Scientist: The target is a rubrerythrin diiron-binding domain-containing protein: MDLRKYTLEDLLLAAIKSEIESNEIYTKIAAKVKNGLLKDKLTFLAKEEQKHKEFIQKVYKKKFPKKKPLIPKTTPVPLPPLVIPDEDASLGNLLKNAMQAEQSAYDFYKSLAKQFTKDDKIRHTLSYFADMELQHYKILEIEKESMDRFEEADVYWPMVHAGP

The starting nanobody, numbered sequentially along its chain, is: QVQLVESGGGLVQAGGSLRLSCAASGFTDPPEIMAWYRQAPGKEREWVAAILVDWGLTKYADSVKGRFTISRDNAKNTVYLQMNSLKPEDTAVYYCYVYSGGDYWGQGTQVTVSA

Modelled complex:
């Protein structure tokens, strides 16, 4: 991802917007889940996105101390908006959308870190965020694969002809 | 070593209820899907109900929908089948099944529903 054509302010505002949206989707998915272990995992992911938001807000205040970060409705930065579908959307589609958002966030933070060549602390923290987004993707991937296997169980479950 | 132990089968009159249990132990990979199958005399084994462990999602065969409920203890690898409004057609050996990187079957428990 080439971020050199965007202003630093646009990049930071896009990051804050993305973290707000990610926190919201994980919170809403967690509210739909009955299993306590998965609910706890999703709640943890929401809290991690909140911490990412707070760090980016501190970077914004450091770089633009006389401005308030006004989160735009749209951004020129190529981060896909994370739109939560209505209550009729399948959990499989929610997971697919969340995985795509995590991949995009990984690519974004990896590229954004390269913009901070003279601030090692910020650069290393943004690289750590990229690593965390990749781990979030992997967590969701495991759950998505299990759900896909389950959705096929009622018609072509391979165990119909295998038994004791 | 993996063990699946079913219990709760027996003889019951039509319209009655039974609750089956399956205690699962010895898995190296966490159970992903837990299910109940049944086999009536002279018939092929058929799927009855399944639960997706991490999500708590359930599915049922049309023949038992609304009468049977699959559930799981959140703290244990124990799956249940609550069978209500039982019919003579429900007479079968009921098998516990677990998917956990592979397929695992219980020994079965007999359910007999008399008219």
């Amino acid at each position: 991802m080439d971020l050199r054509k965007y202003t630093l302010e646009d990049l930071l505002l896009a990051a804050i917007k993305s973290e707000i949206e990610s926190n919201e989707i994980y919170t809403k998915i967690a509210a739909k889940v009955k299993n306590g272990l998965l609910k706890d995992k999703l709640t943890f992911l929401a809290k991690e996105e909140q911490k990412h938001k707070e760090f980016i807000q501190k970077v914004y205040k450091k770089k633009f101390p006389k401005k308030k970060p006004l989160i735009p409705k749209t951004t020129p930065v190529p981060l896909p908006p994370l739109v939560i579908p209505d209550e009729d959307a399948s959990l499989g589609n929610l997971l697919k959308n969340a995985m795509q958002a995590e991949q995009s966030a990984y690519d974004f933070y990896k590229s954004l870190a390269k913009q901070f060549t003279k601030d090692d602390k910020i650069r290393h923290t943004l690289s750590y965020f990229a690593d965390m987004e990749l781990q979030h993707y992997k967590i969701l991937e495991i759950e998505k694969e299990s759900m896909d296997r389950f959705e096929e169980a009622d018609v072509y479950w391979p165990m119909v002809h295998a038994g004791p | 070593q993996v063990q699946l132990v079913e219990s709760g089968g027996g003889l019951v009159q039509a319209g009655g209820s039974l609750r089956l249990s399956c205690a699962a132990s010895g898995f190296t990979d966490p159970p992903e899907i837990m299910a109940w199958y049944r086999q009536a005399p002279g018939k092929e084994r058929e799927w009855v109900a399944a639960i997706l462990v991490d999500w708590g999602l359930t599915k049922y065969a049309d023949s038992v929908k609304g009468r049977f409920t699959i559930s799981r203890d959140n703290a244990k690898n124990t799956v249940y089948l609550q069978m209500n409004s039982l019919k003579p057609e429900d007479t079968a050996v009921y098998y516990c099944y677990v998917y956990s990187g592979g397929d695992y079957w219980g020994q079965g428990t007999q359910v007999t529903v008399s008219a």

Colleague: All structures and outcomes here are a model's predictions, not laboratory measurements.

Scientist: I need a binder at least as good as this starting template. Does L52M+T58R clear that bar?

Colleague: No, it is predicted to fall far short. In the binder's CDR2, L52 rests against the target's helical S146, M147 and F150, while T58 only grazes F150. The variant cannot be placed reliably, and this round doesn't separate the two replacements.

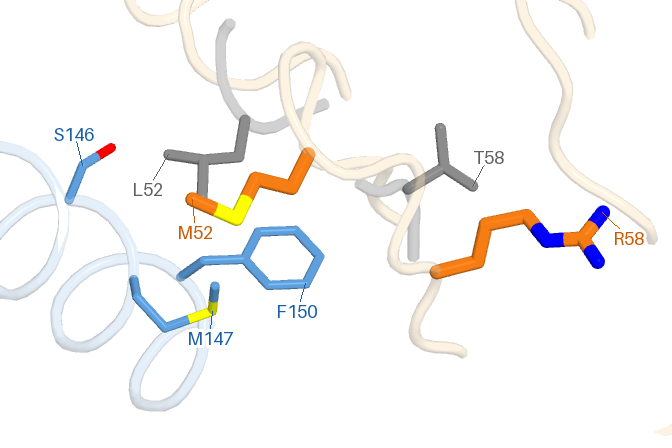
L52M+T58R near target S146, M147 and F150, with old side chains gray, new ones orange and target residues blue. Throughout, dashed lines are the polar contacts of just the one model drawn; the text follows the consensus of the predictions, so the two can differ.

Scientist: How would you rate W55F+K59V?

Colleague: Most likely very harmful, with no dependable complex predicted. Binder W55 sits among the target's I29, V33, L38, L91, L95 and M147 and hydrogen-bonds to E143. Binder K59 bonds to the backbone of target F150 and E151 and forms a salt bridge with D154. Neither new side chain can make those polar links, so either could be responsible.

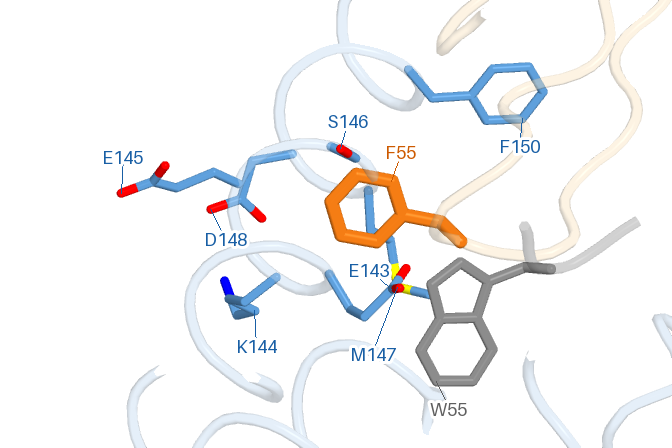
W55F laid onto the template's pose, beside target residues E143 to D148 and F150.

Scientist: How does I33K+G56L affect the favourability of binding?

Colleague: It is predicted to drop sharply, leaving no credible pose. I33, in CDR1, lies against target R149, F150 and W157, where lysine would put a positive charge beside an arginine and aromatic rings. Leucine may also strain the CDR2 turn, where G56 brushes target N35.

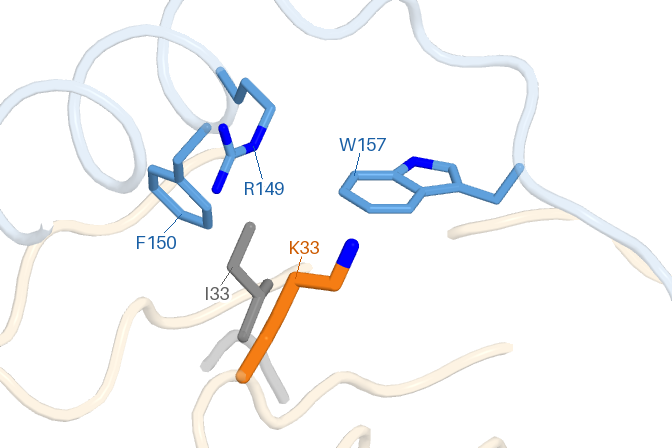
I33K with target R149, F150 and W157.

Scientist: Is L52F+W55Y deleterious?

Colleague: Yes, severely so in the prediction, which settles on no binding mode. A rigid ring may crowd the spot L52 occupies on the target helix, and tyrosine brings a hydroxyl into the largely nonpolar pocket around W55. Neither is tested alone.

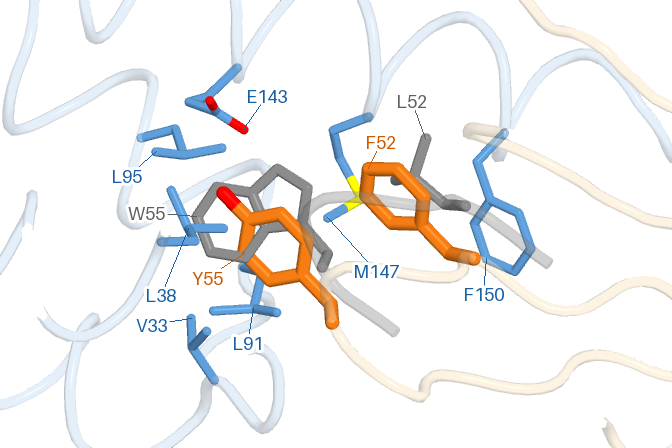
L52F+W55Y with target V33, L38, L91, L95, E143, M147 and F150.

Scientist: Does D54E+Y99H make the association less stable?

Colleague: Yes, it is predicted to be less stable. Binder D54 hydrogen-bonds to target N35 through backbone. Glutamate trades that for contact with target L38 and a salt bridge to K41, yet stays near the like-charged E143. In CDR3, position 99 moves from target R149 to W157, while binder I33 loses R149 and L52 loses S146. The new salt bridge apparently doesn't compensate.

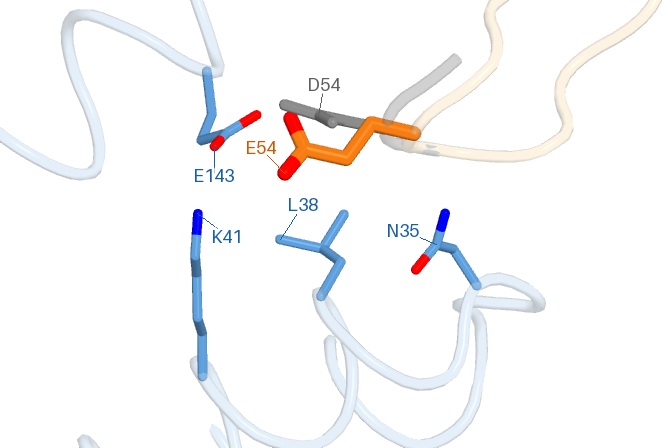
D54E with target N35, L38, K41 and E143.

Scientist: Does E32R+I33V at least match the template?

Colleague: Yes, it is predicted to surpass it, and becomes the new template. In CDR1, E32 gives up its hydrogen bond to target S146 and salt bridge with R149, and arginine leans on I142 instead. The smaller valine keeps target F150, exchanging R149 and W157 for S146. Binder V53 loses its bond to target N35, but framework residues Y37 and W47 now reach target A153. The nanobody may be seating itself better, though neither replacement can take sole credit.

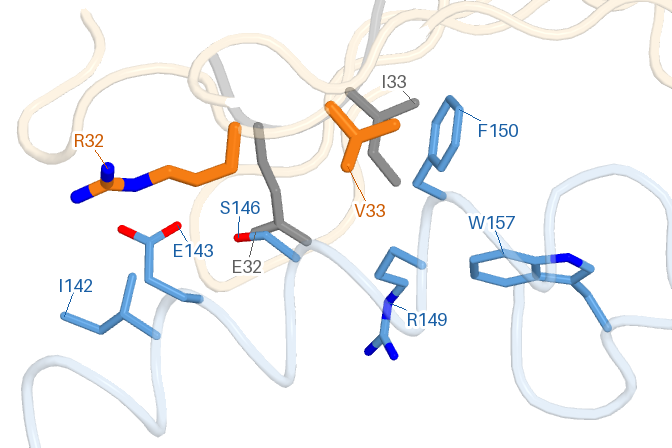
E32R+I33V with target I142, E143, S146, R149, F150 and W157.

Scientist: What is your rating of L52R+Y97G?

Colleague: Very harmful, most likely; the model finds no convincing complex. Arginine puts a long, charged side chain where leucine meets target M147 and F150. Binder Y97 only skims target R149 and W157, but glycine there could loosen the strand leading into CDR3.

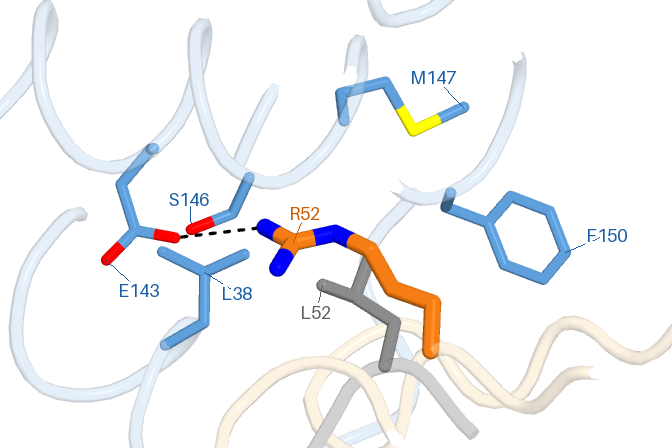
L52R with target L38, E143, S146, M147 and F150.

Scientist: What does L57D+Y99E do to the favourability of binding?

Colleague: It goes down steeply in the prediction, and the pose becomes uncertain. Binder L57 covers target F150, while Y99 now lies along E145, S146 and R149, hydrogen-bonding to E145. Both become acids, plausibly a poor match for a nonpolar ring and a neighbouring glutamate.

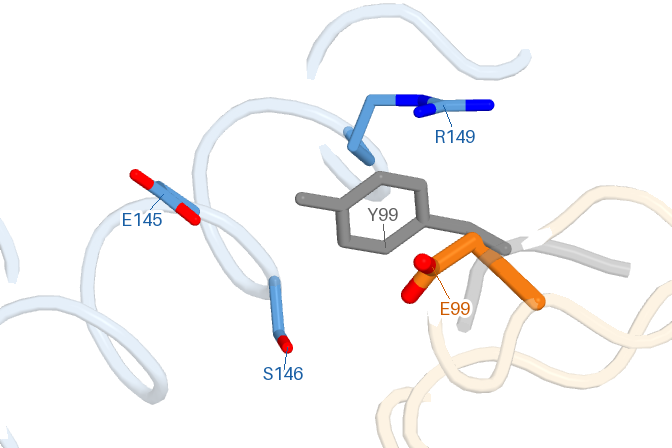
Y99E with target E145, S146 and R149.

Scientist: Is D54Y deleterious to binding?

Colleague: No, it is predicted to be neutral. Tyrosine lies against target N35 and L38, with a main-chain hydrogen bond to N35. The acid near target E143 is gone, and binder R32 forms a salt bridge with that glutamate. These apparent gains bring no clear benefit, so the template keeps D54.

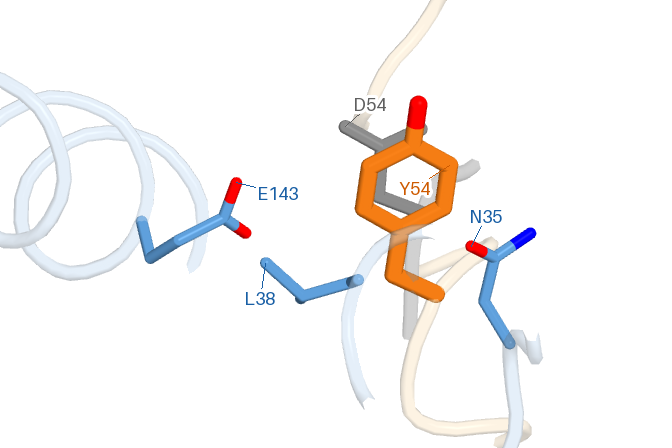
D54Y with target N35, L38 and E143.

Scientist: Does T58R alone destabilize the association?

Colleague: No, predicted stability is about the same, and the template stays. Either side chain only grazes target F150, though binder Y99 loses its hydrogen bond to target E145. This points to L52M as the problem in the first round, albeit on a different template.

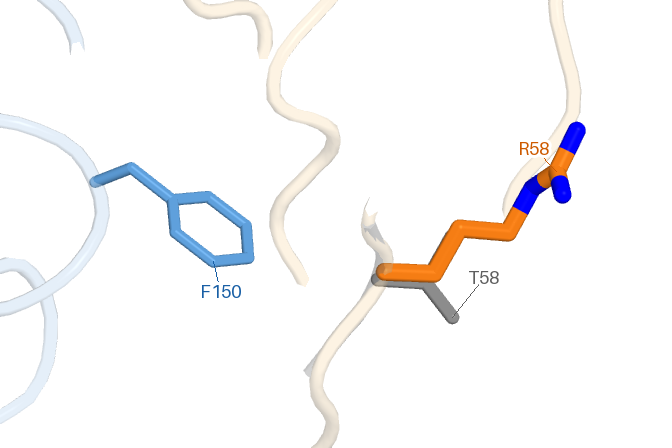
T58R with target F150.

Scientist: Is R32W+D54H at least as good as the template?

Colleague: Yes, it is predicted to match it, without displacing it. Tryptophan keeps arginine's contact with target I142 and adds S146. Histidine meets target N35 and L38, hydrogen-bonds to E143, and pairs its backbone with those of K34 and N35. Both positions seem tolerant, and extra contacts need not mean a better design.

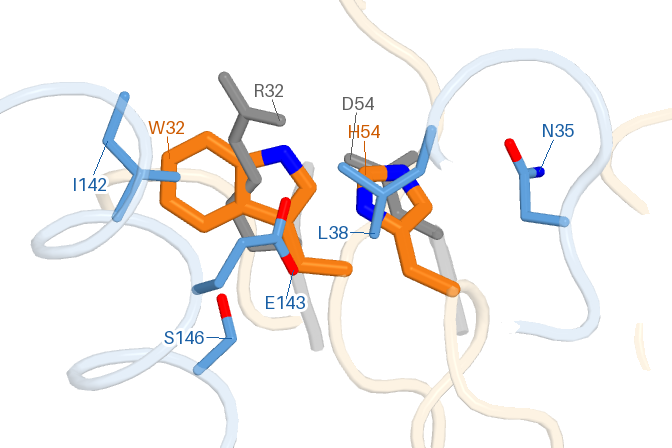
R32W+D54H with target N35, L38, I142, E143 and S146.

Scientist: How do you rate L52Q+Y99F?

Colleague: Most likely neutral, so it isn't carried forward. Glutamine keeps leucine's contacts with target M147 and F150 and hydrogen-bonds to S146. Phenylalanine covers target E145, S146 and R149 as tyrosine does, minus the hydrogen bond. That suggests position 52 can be polar and the hydroxyl at 99 is dispensable.

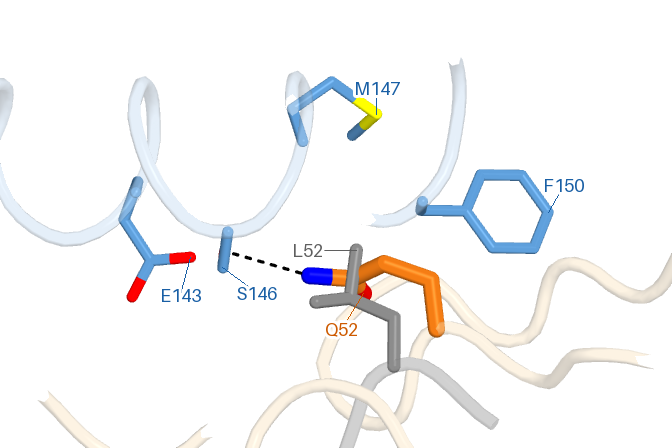
L52Q with target E143, S146, M147 and F150.

Scientist: How is the favourability of binding affected by D54L?

Colleague: It is essentially unaffected in the prediction. Leucine gives up the hydrogen bond to target N35 but nestles against N35 and L38. Binder R32 again pairs with target E143, while binder Y99 slips off E145. The changes may cancel out, and the template stands.

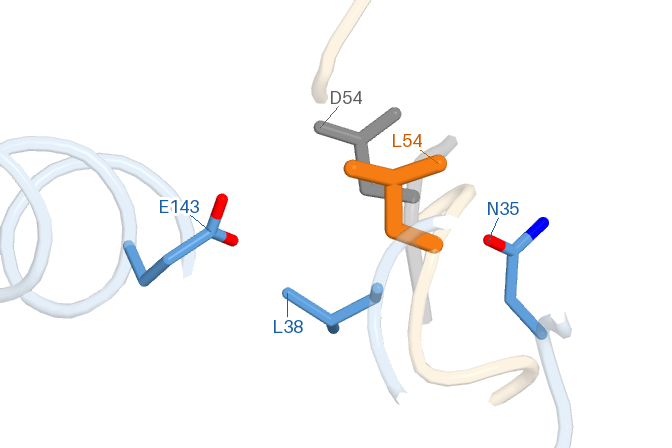
D54L with target N35, L38 and E143.

Scientist: Is L52G+D54F deleterious?

Colleague: Yes, strongly, and the predicted pose shifts. Glycine loses target S146 and M147 and scarcely reaches F150, while phenylalanine touches only N35. Binder W55 loses target I29 and its bond to E143, although binder D103 picks up H161. Since position 54 accepts other rings, the gap left at 52 is the likelier cause.

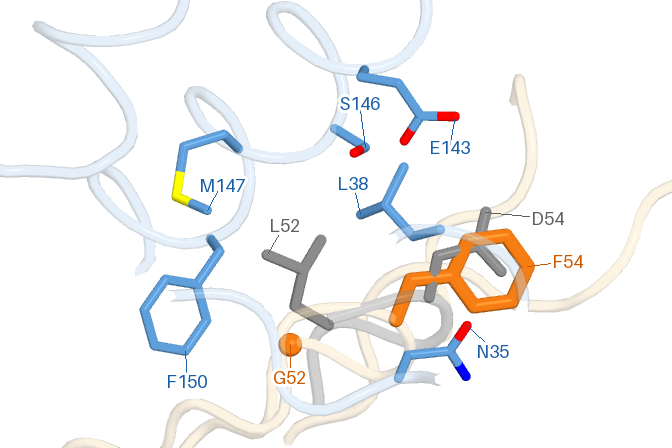
L52G+D54F with target N35, L38, E143, S146, M147 and F150.

Scientist: Does K59I make the association less stable?

Colleague: Yes, far less stable by prediction, with no trustworthy pose. Lysine lies along target F150 and uses its charged tip to engage the backbone of F150 and E151 and the side chain of D154. Isoleucine offers only hydrocarbon, so those polar links look essential. K59V could have failed for the same reason.

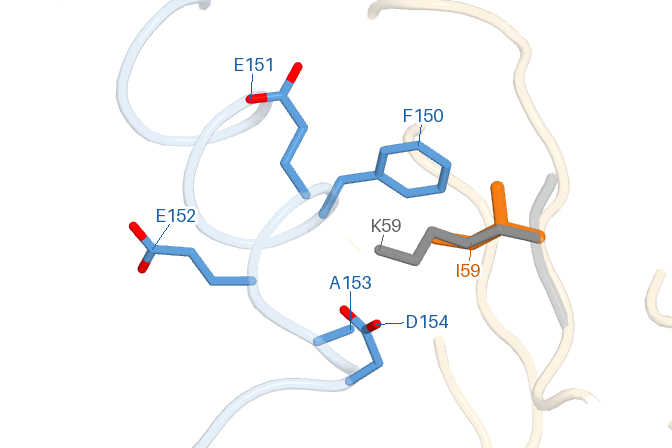
K59I laid onto the template's pose, beside target F150, E151, E152, A153 and D154.

Scientist: Does D54Y+W55F measure up to the template?

Colleague: Yes, it is predicted to surpass it, and takes over as the template. Y54 lies against target N35 and L38, with main-chain bonds to K34 and N35, and binder R32 pairs with target E143. F55 keeps the target's V33, L38 and L91 and adds K32, but loses I29, L95, M147 and the bond to E143. D54Y alone is neutral, so W55F makes the difference, at least alongside Y54. Perhaps the smaller ring lets the loop settle closer to target K34.

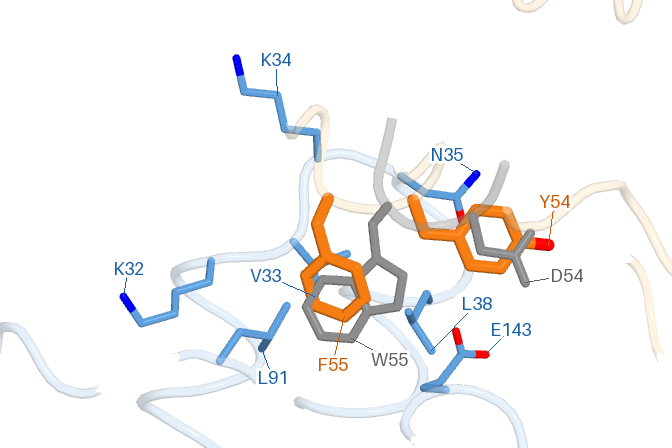
D54Y+W55F with target K32, V33, K34, N35, L38, L91 and E143.

Scientist: How would you rate L52R by itself?

Colleague: Very harmful, most likely, as no reliable complex is predicted. Leucine still meets target S146, M147 and F150, and arginine may be too long for that space or poorly suited by its charge. It could account for the L52R+Y97G result without help from Y97G.

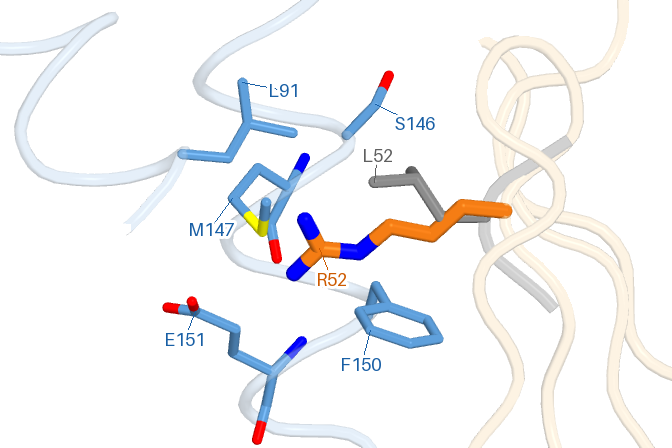
L52R laid onto the template's pose, beside target L91, S146, M147, F150 and E151.

Scientist: And how does L52E affect the favourability of binding?

Colleague: It is predicted to go up, so this replacement is kept. Glutamate loses target S146 but keeps M147 and F150, presumably through its methylene groups. Binder F55 regains target I29 and M147, and binder V33 moves from target S146 to R149. The acid has no evident charge partner, so better seating of its neighbours may be the benefit. The contacts don't explain why glutamate in particular achieves that.

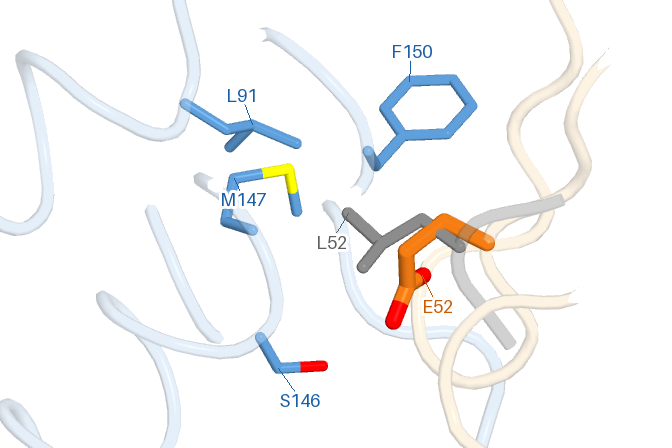
L52E with target L91, S146, M147 and F150.

Scientist: Which design is best overall?

Colleague: The one carrying E32R+I33V+L52E+D54Y+W55F, which is predicted to bind far better than the start, with a confidently modelled interface: QVQLVESGGGLVQAGGSLRLSCAASGFTDPPRVMAWYRQAPGKEREWVAAIEVYFGLTKYADSVKGRFTISRDNAKNTVYLQMNSLKPEDTAVYYCYVYSGGDYWGQGTQVTVSA

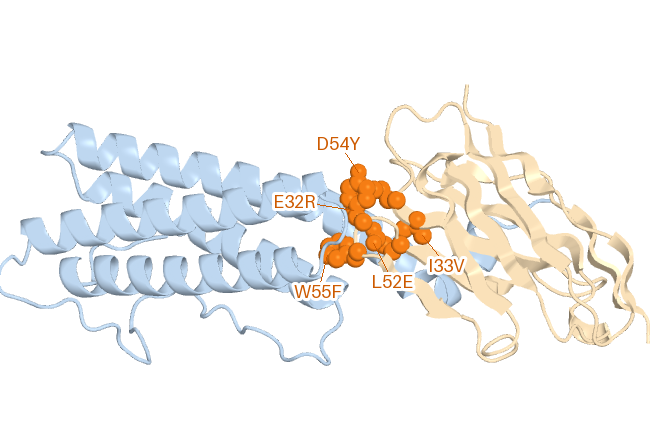
The whole final complex, with the target pale blue, the binder pale orange and side chains that differ from the start as orange spheres.

Scientist: So what does this target want from a binder?

Colleague: The predictions favour covering the target's helical face around M147 and F150, using binder positions 33, 50, 52 and 57, while filling the nonpolar pocket formed by target I29, V33, L38 and L91. Phenylalanine at binder position 55 suits that pocket best when paired with tyrosine at 54, which otherwise tolerates varied side chains. The binder should keep K59 for the target's backbone and D154.

Position 52 is selective. Glutamate is favoured, and leucine is workable, as is glutamine alongside Y99F. Arginine should be avoided, and glycine, methionine and phenylalanine appear only in much poorer pairs.

In CDR1, the predictions favour R32 with V33, the arginine ultimately pairing with target E143. Tyrosine or phenylalanine at binder position 99 covers target E145, S146 and R149, and framework residues Y37, R45, W47 and W105 extend the interface from target A153 to H161.

The clearest things to avoid are a branched nonpolar residue at 59 and arginine at 52. Lysine at 33, leucine at 56 and acids at 57 or 99 also look risky, though that evidence comes only from paired replacements.